Redesigning a nanobody against a DUF1893 protein

The starting design is a 126-residue nanobody that sits mainly through its CDR3 loop against a DUF1893 domain-containing protein from Gudongella. All structures and binding outcomes here are computed predictions, and none comes from an experiment.

Target sequence: MDKLGIAKKYLYDNDLKLVVMKDGIPLAISTDRGIKPVYDVYTKELHHLEGAYIADRVTGKAAAMLLSEAGIKGIYTDLISDAAIEILEQYPILVEYKKRVPYILNREGNDMCPIEKISRRVDDVEGLIKGIEEFFVQVGTTRRGAR

Starting nanobody: QVQLQESGGGLVQAGGSLTLSCAVSGLTLSNVLMGWFRQAPGKEREFVAAIRTSSGTAYYTDSVKGRFTISRDNAKNTVFLQMNSLKPEDTAVYYCAADPSKRSIITTRVESYDYWGQGTQVTVSS

Predicted starting complex, target first:
Amino acid sequence: MDKLGIAKKYLYDNDLKLVVMKDGIPLAISTDRGIKPVYDVYTKELHHLEGAYIADRVTGKAAAMLLSEAGIKGIYTDLISDAAIEILEQYPILVEYKKRVPYILNREGNDMCPIEKISRRVDDVEGLIKGIEEFFVQVGTTRRGAR
Amino acid sequence: QVQLQESGGGLVQAGGSLTLSCAVSGLTLSNVLMGWFRQAPGKEREFVAAIRTSSGTAYYTDSVKGRFTISRDNAKNTVFLQMNSLKPEDTAVYYCAADPSKRSIITTRVESYDYWGQGTQVTVSS
């Protein structure tokens, strides 16, 4: 089983939403939805991403920007957006996915995901991080105790 | 100022049980990643289990899954490791560790935890 297949199997076997794997060892995992797990690994565990294999559930443009900048070797994901693929294809990254969509939808399925919208208006990872952090503040003040 | 103090270690026969406790001071367990690691003689410190204290979400290394349970009591600022069906291979010094960052991930890496206890010896005889 190749390294990307190992990460994919680990994701499903453990019912995870994200796994960061290097040399067959899971370095970070998450069961949380959204961009926060990828944001956390990028901003606080960046050295774990270099050369890593990622298994994810939903990969939009924001996740693709962070992970490609971090130097991952491969990603499997259940659902990927066109913009995410375009970013990842600019790098020597193995990409496997179950389903491709024009863009990531919000929870209701009637509009674009807020993070997908943010990623479209920024030019680089620095701008993206700022936009994501502003979003976290807005959600925190509007949806306190949402879990 | 943050201090982690483990207790509950000791000598137990194979198949037995122990409960380890980790008392935390200088840090409130509202949203902290708390972990247990262990180190057997001549080996590197390895991940055992971790819990996100806000949600109670826990993760276990494969060798202890189904036998060990990590839990927390935020009101008592304490984390526990219930160890059942103990094996000689579980013999190690067990360390409590804390990562007070507000991450959405559970990390298994020693270097990701900022605070450590002094350890408690668990010895499982055959």

Numbering is sequential along each chain, not an antibody scheme. In CDR3, Ile106 and Thr108 form backbone hydrogen bonds with the target's strand residues Ile29 and Leu27, while Ile105 packs on the target's helical Pro37 and Val41. Nanobody Arg103 forms a salt bridge with target Glu45. Outside this loop, CDR2 Tyr59 meets target Tyr10 and Ile29, and framework Lys65 hydrogen-bonds to target Asn14. Substitutions are always in the nanobody, and each trial builds on the running best, initially this design.

In trial 1, the predicted affinity of Ile105Arg/Ile106Tyr comes out far behind the running best. The isoleucines packed on the target's Pro37, Val41 and Ile29, and the variant has no reliable pose. A charge and a bulky ring probably suit these nonpolar contacts poorly.

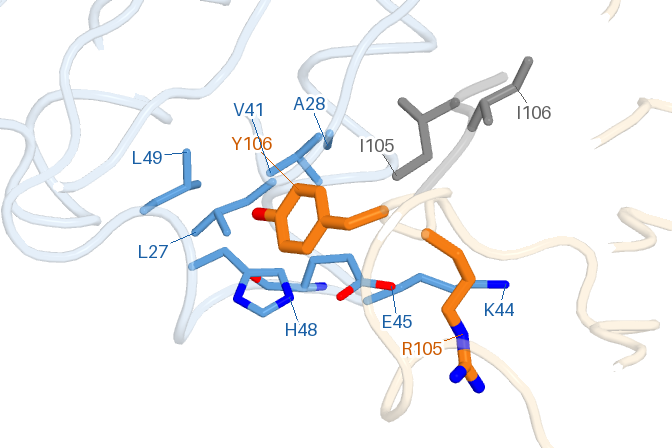
Ile105Arg/Ile106Tyr laid onto the earlier pose near target Ala28, Val41 and Glu45, with old side chains gray, new ones orange and target residues blue. Here and below, any dashes link polar atoms that lie close in one sampled model; the text follows the consensus of the predictions, so the two can differ.

In trial 2, Thr107Trp/Thr108Phe is a large predicted loss for binding, with no dependable placement. Thr107 only grazed the target, but Thr108 hydrogen-bonded to the backbone of target Pro26. Phenylalanine lacks the hydroxyl for that bond, though either ring could be responsible.

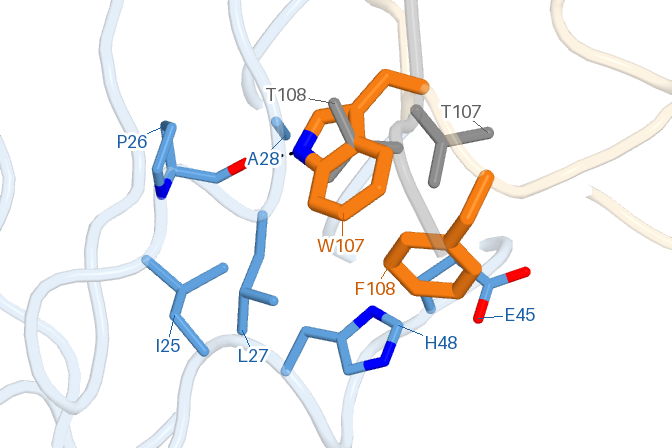
Thr107Trp/Thr108Phe with target Pro26, Leu27 and Glu45.

In trial 3, Lys102Arg/Arg103His/Ser112His seems, in the model, to disfavor complex formation. The pose becomes uncertain. Arg103 and Ser112 both engaged target Glu45, and histidine, usually neutral and differently shaped, may reproduce neither contact.

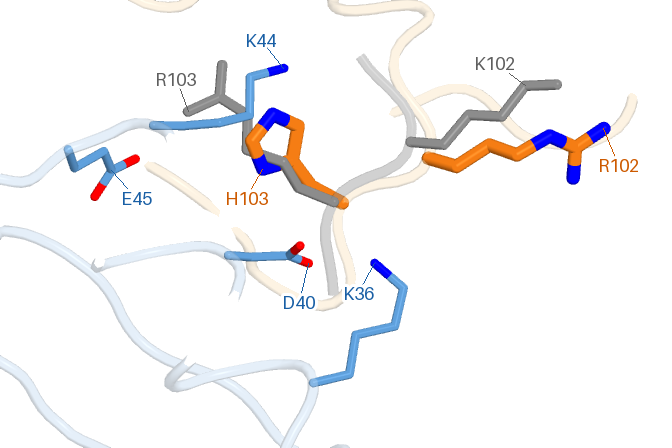
Arg103His and Lys102Arg with target Lys36, Asp40, Lys44 and Glu45.

In trial 4, Tyr59Asp/Ser104Pro/Arg109Pro makes predicted affinity fall sharply. No convincing complex emerges. Aspartate removes the ring that lay on target Tyr10 and Ile29. Ser104 made backbone hydrogen bonds to target Ser30 and Asp40, and prolines, rigid and lacking an amide hydrogen, may distort the loop.

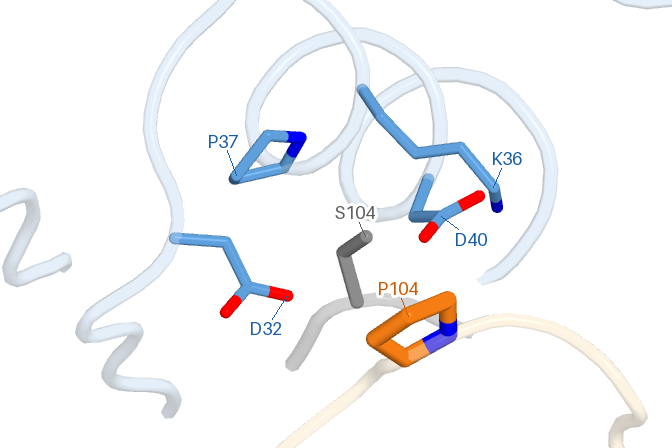
Ser104Pro laid onto the earlier pose by target Asp32, Lys36 and Pro37.

In trial 5, the model says Tyr59Glu/Ser104Ala greatly weakens the interface. Again an acid replaces the ring, while alanine gives up serine's hydrogen bond to target Asp32. Without a trustworthy pose, their shares are unclear.

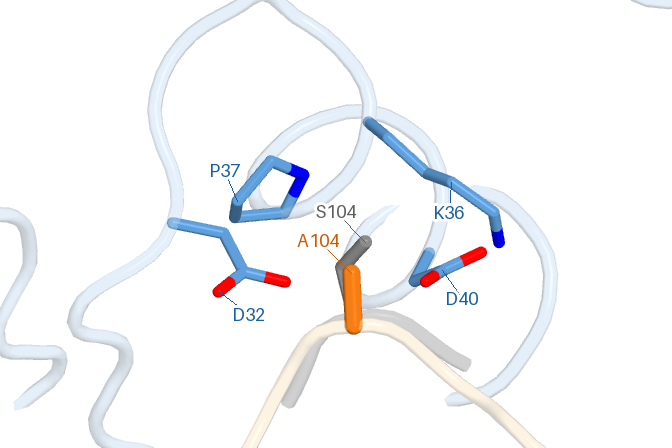
Ser104Ala with target Asp32, Lys36, Pro37 and Asp40.

In trial 6, the computed affinity of Lys102Arg/Ile106Tyr comes out far behind, with the binding geometry unresolved. Lys102 bonded to target Lys36 through its backbone, which arginine could also do. Suspicion therefore falls on tyrosine disturbing the pairing with target Ile29.

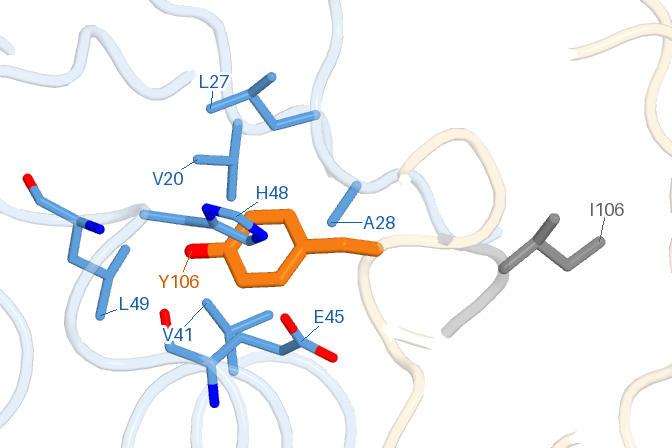
Ile106Tyr laid onto the earlier pose near target Leu27, Ala28 and Val41.

In trial 7, Ile105Val/Ile106Leu is a large predicted loss, and the nanobody cannot be placed reliably. Valine is one carbon shorter, and leucine branches farther from the backbone. Both remain hydrophobic, so packing on the target's Pro37, Val41 and Ile29 may depend on exact shape.

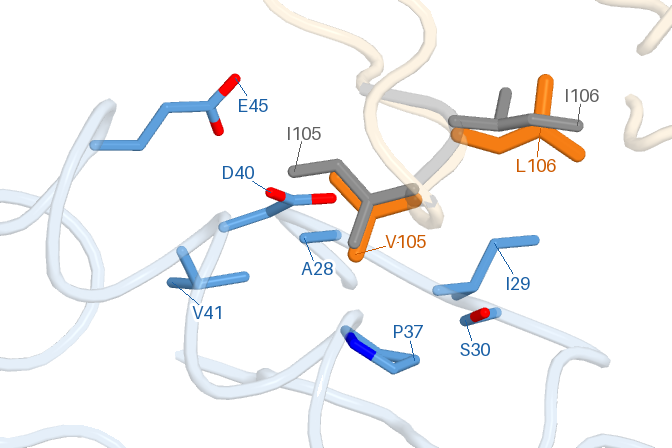
Ile105Val/Ile106Leu with target Ile29, Pro37 and Val41.

In trial 8, Arg103Tyr/Ile106Thr seems to strongly disfavor the modelled complex, leaving no credible pose. Tyrosine cannot make the salt bridge with target Glu45, and threonine offers less nonpolar surface to target Ile29. Every substitution of Ile106 so far has accompanied a large predicted loss.

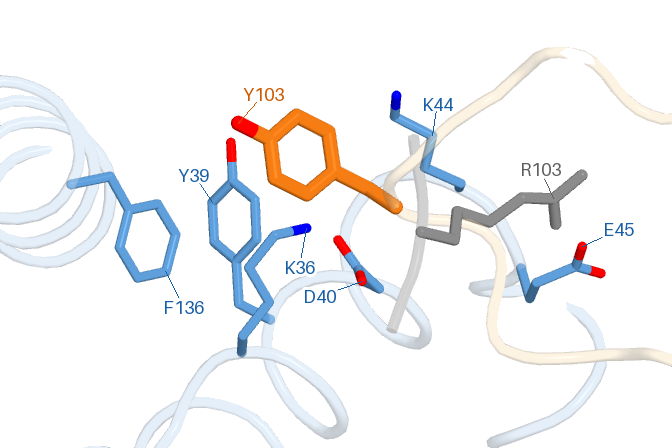
Arg103Tyr laid onto the earlier pose by target Asp40, Lys44 and Glu45.

In trial 9, Lys102Ser/Arg109Ala makes predicted affinity rise, and it becomes the running best. The old backbone bond to target Lys36 and packing on target Leu27 and His48 give way to glancing contacts. Nanobody Arg103 loses its salt bridge, while Asp99 and Ser101 engage target Lys44. Shedding positive charge near the target's lysines may help the loop settle.

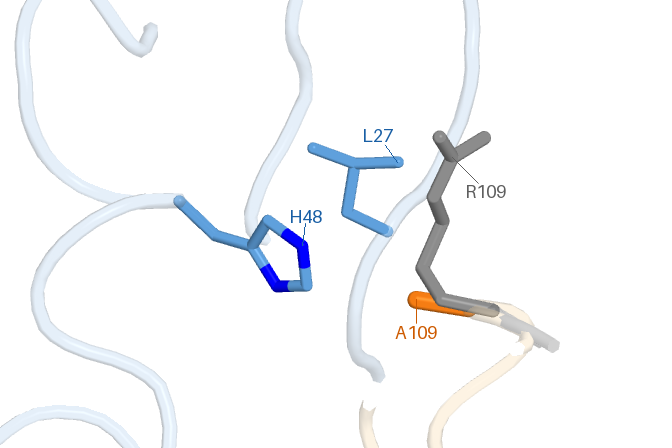
Arg109Ala with target Leu27 and His48.

In trial 10, the model says Arg103Ser/Ser104Ile strengthens the interface, so both are carried forward. Arg103 had packed on target Lys36, whereas Ser103 hydrogen-bonds to target Asp40 and packs on Lys44. Ile104 keeps serine's packing on the target's Asp32, Lys36 and Pro37 but makes fewer hydrogen bonds, and the nanobody's Asp99 salt bridge lapses. Removing another positive charge may outweigh these costs.

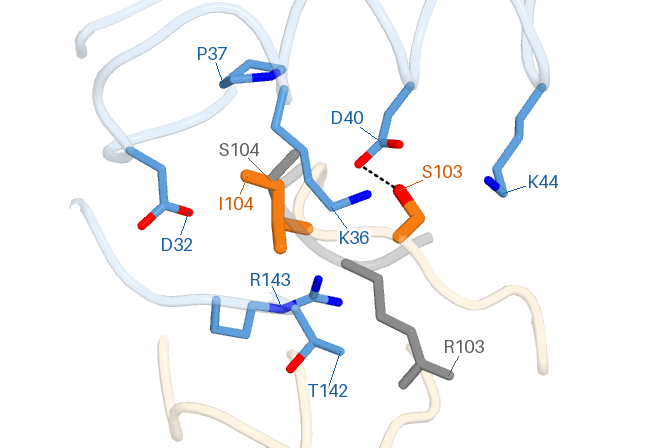
Arg103Ser/Ser104Ile with target Asp32, Lys36, Asp40 and Lys44.

In trial 11, the predicted affinity of Thr107Tyr/Val110Ala/Ser112Ala comes out far behind the running best. Thr107 packed on target Glu45, Val110 made no lasting contact, and Ser112 hydrogen-bonded to target Glu45 and His48. Losing that hydroxyl may matter, but the uncertain pose leaves all three substitutions suspect.

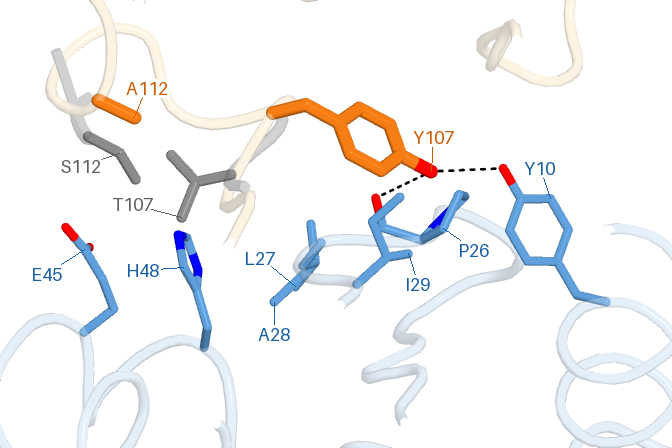
Thr107Tyr and Ser112Ala with target Leu27, Glu45 and His48.

In trial 12, Asn31Asp/Ser112Ala is a predicted loss for binding. CDR1 position 31 has no stable target contact either way, while Ala112 merely brushes target Glu45. Serine's missing hydrogen bonds are the likelier cause, despite new ones from nanobody Thr107 and Glu111.

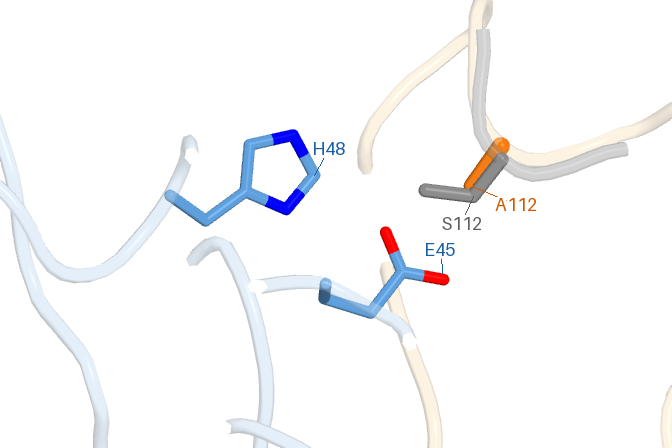
Ser112Ala with target Glu45 and His48.

In trial 13, Arg52Gln/Ser102Trp seems to disfavor the computed complex. CDR2 position 52 stays clear of the target. Trp102 keeps serine's backbone bond to target Lys44 and adds packing on target Arg144, so the contacts do not explain the decline.

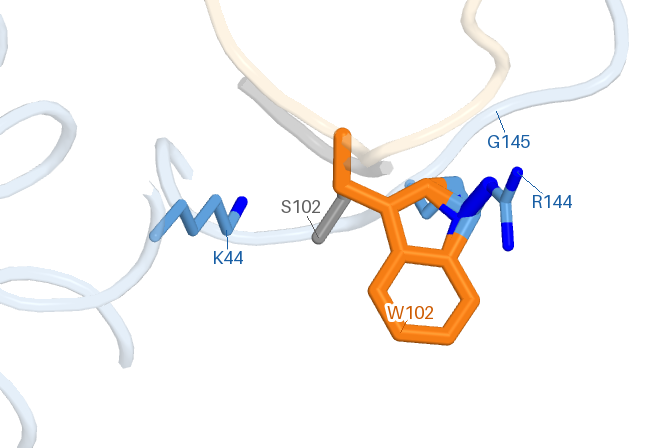
Ser102Trp with target Lys44, Arg144 and Gly145.

In trial 14, Thr57Val/Ile104Ser/Thr107Tyr makes predicted affinity rise sharply, giving a new running best. CDR2 position 57 still only skims target Thr31, and the restored Ser104 hydrogen-bonds to target Ser30. Where Thr107 packed only on target Glu45, tyrosine also covers Ala28, Lys44 and His48, plausibly bridging the target's strand and helix. Nanobody Asp99 regains its salt bridge, Ile105 reaches target Ala28, and Glu111 bonds to target His47. Tyr107 also appeared in trial 11, so its partners evidently matter.

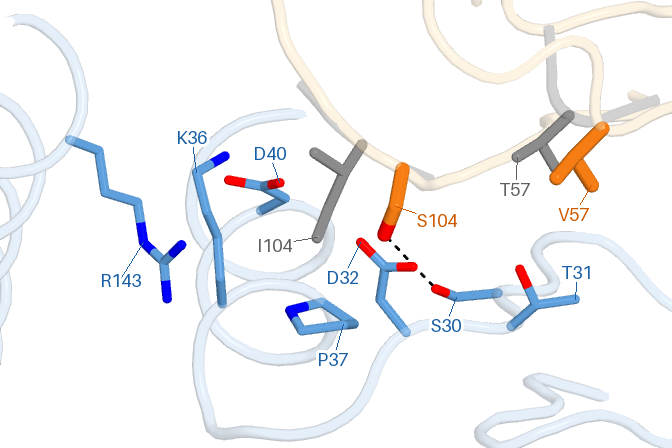
Ile104Ser and Thr57Val with target Ser30, Thr31 and Asp32.

In trial 15, the model says Ser102Leu/Tyr107Thr/Thr108Val greatly weakens the interface. Leu102 gains packing on target Lys44, but Thr107 trades the ring's broad contact for a hydrogen bond to the backbone of target Leu27. Val108, threonine's shape without its hydroxyl, loses the bonds to target Pro26 and Leu27. Both losses probably contribute.

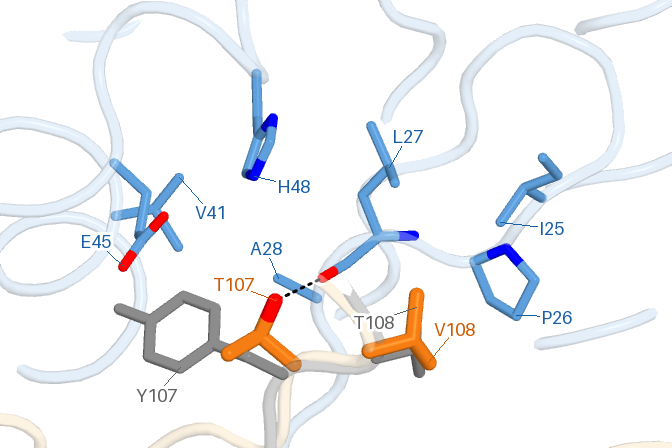
Tyr107Thr and Thr108Val with target Pro26, Leu27, Ala28 and His48.

In trial 16, the modelled affinity of Val57Ser/Tyr107Thr comes out far behind. The ring's packing disappears again, as does the salt bridge from nanobody Asp99 to target Lys44. Because Val57 hardly contacted the target, this is the strongest hint that Tyr107 matters, though it is not changed alone.

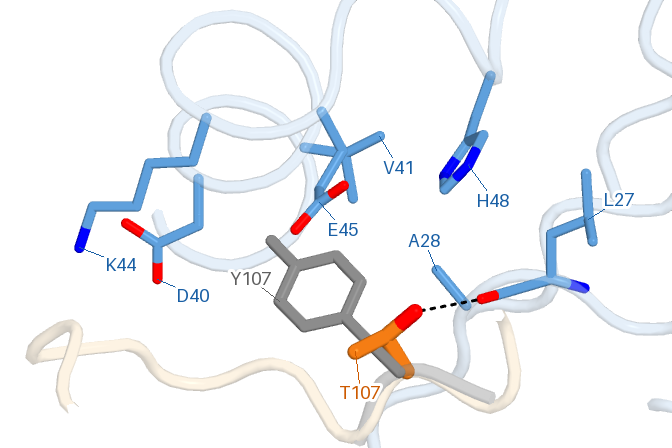
Tyr107Thr with target Ala28, Lys44, Glu45 and His48.

In trial 17, Tyr59Lys/Ser104Leu is a large predicted loss, with no reliable pose. Leucine cannot keep serine's bond to target Ser30, and lysine removes the ring from target Tyr10 and Ile29. Since isoleucine was tolerated at 104, losing Tyr59 is the likelier problem.

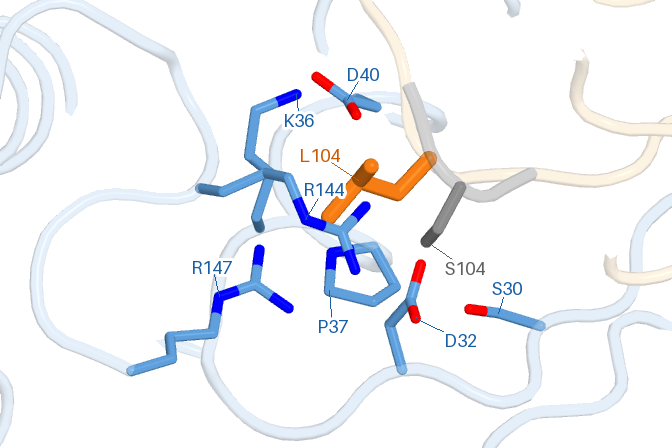
Ser104Leu with target Ser30, Asp32, Lys36 and Pro37.

The best design overall comes from trial 14 and differs from the start by Thr57Val/Lys102Ser/Arg103Ser/Thr107Tyr/Arg109Ala. It is predicted to bind far better, with a confidently modelled interface.

Final nanobody: QVQLQESGGGLVQAGGSLTLSCAVSGLTLSNVLMGWFRQAPGKEREFVAAIRTSSGVAYYTDSVKGRFTISRDNAKNTVFLQMNSLKPEDTAVYYCAADPSSSSIIYTAVESYDYWGQGTQVTVSS

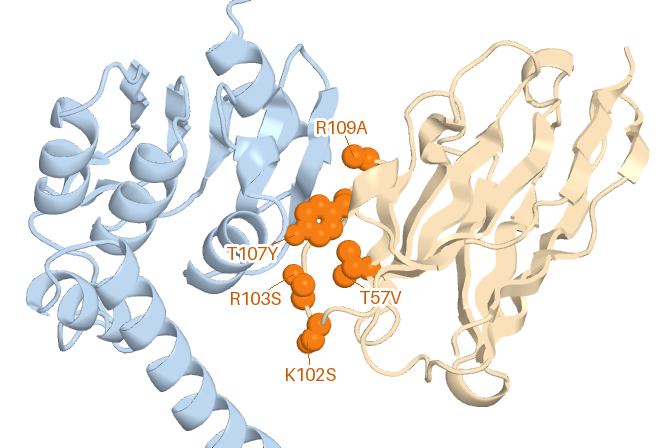
The final complex, with the target pale blue, the nanobody pale orange and side chains that differ from the start as orange spheres.

The predictions favor a CDR3 that pairs with the target's strand while covering the neighboring helix. That means isoleucines at nanobody 105 and 106 against the target's Pro37, Val41 and Ile29, tyrosine at 107 across its Ala28, Lys44, Glu45 and His48, and threonine at 108 bonding to its backbone. Around this core they favor serines at 103, 104 and 112 for hydrogen bonds, Asp99 opposite target Lys44, small uncharged residues at 102 and 109, and Tyr59 against target Tyr10.

They argue against a charge at 59, prolines at 104 and 109, reshaping the isoleucine pair, and removing the hydroxyls at 108 or 112. Every trial changes several residues, so these preferences are inferences from combinations.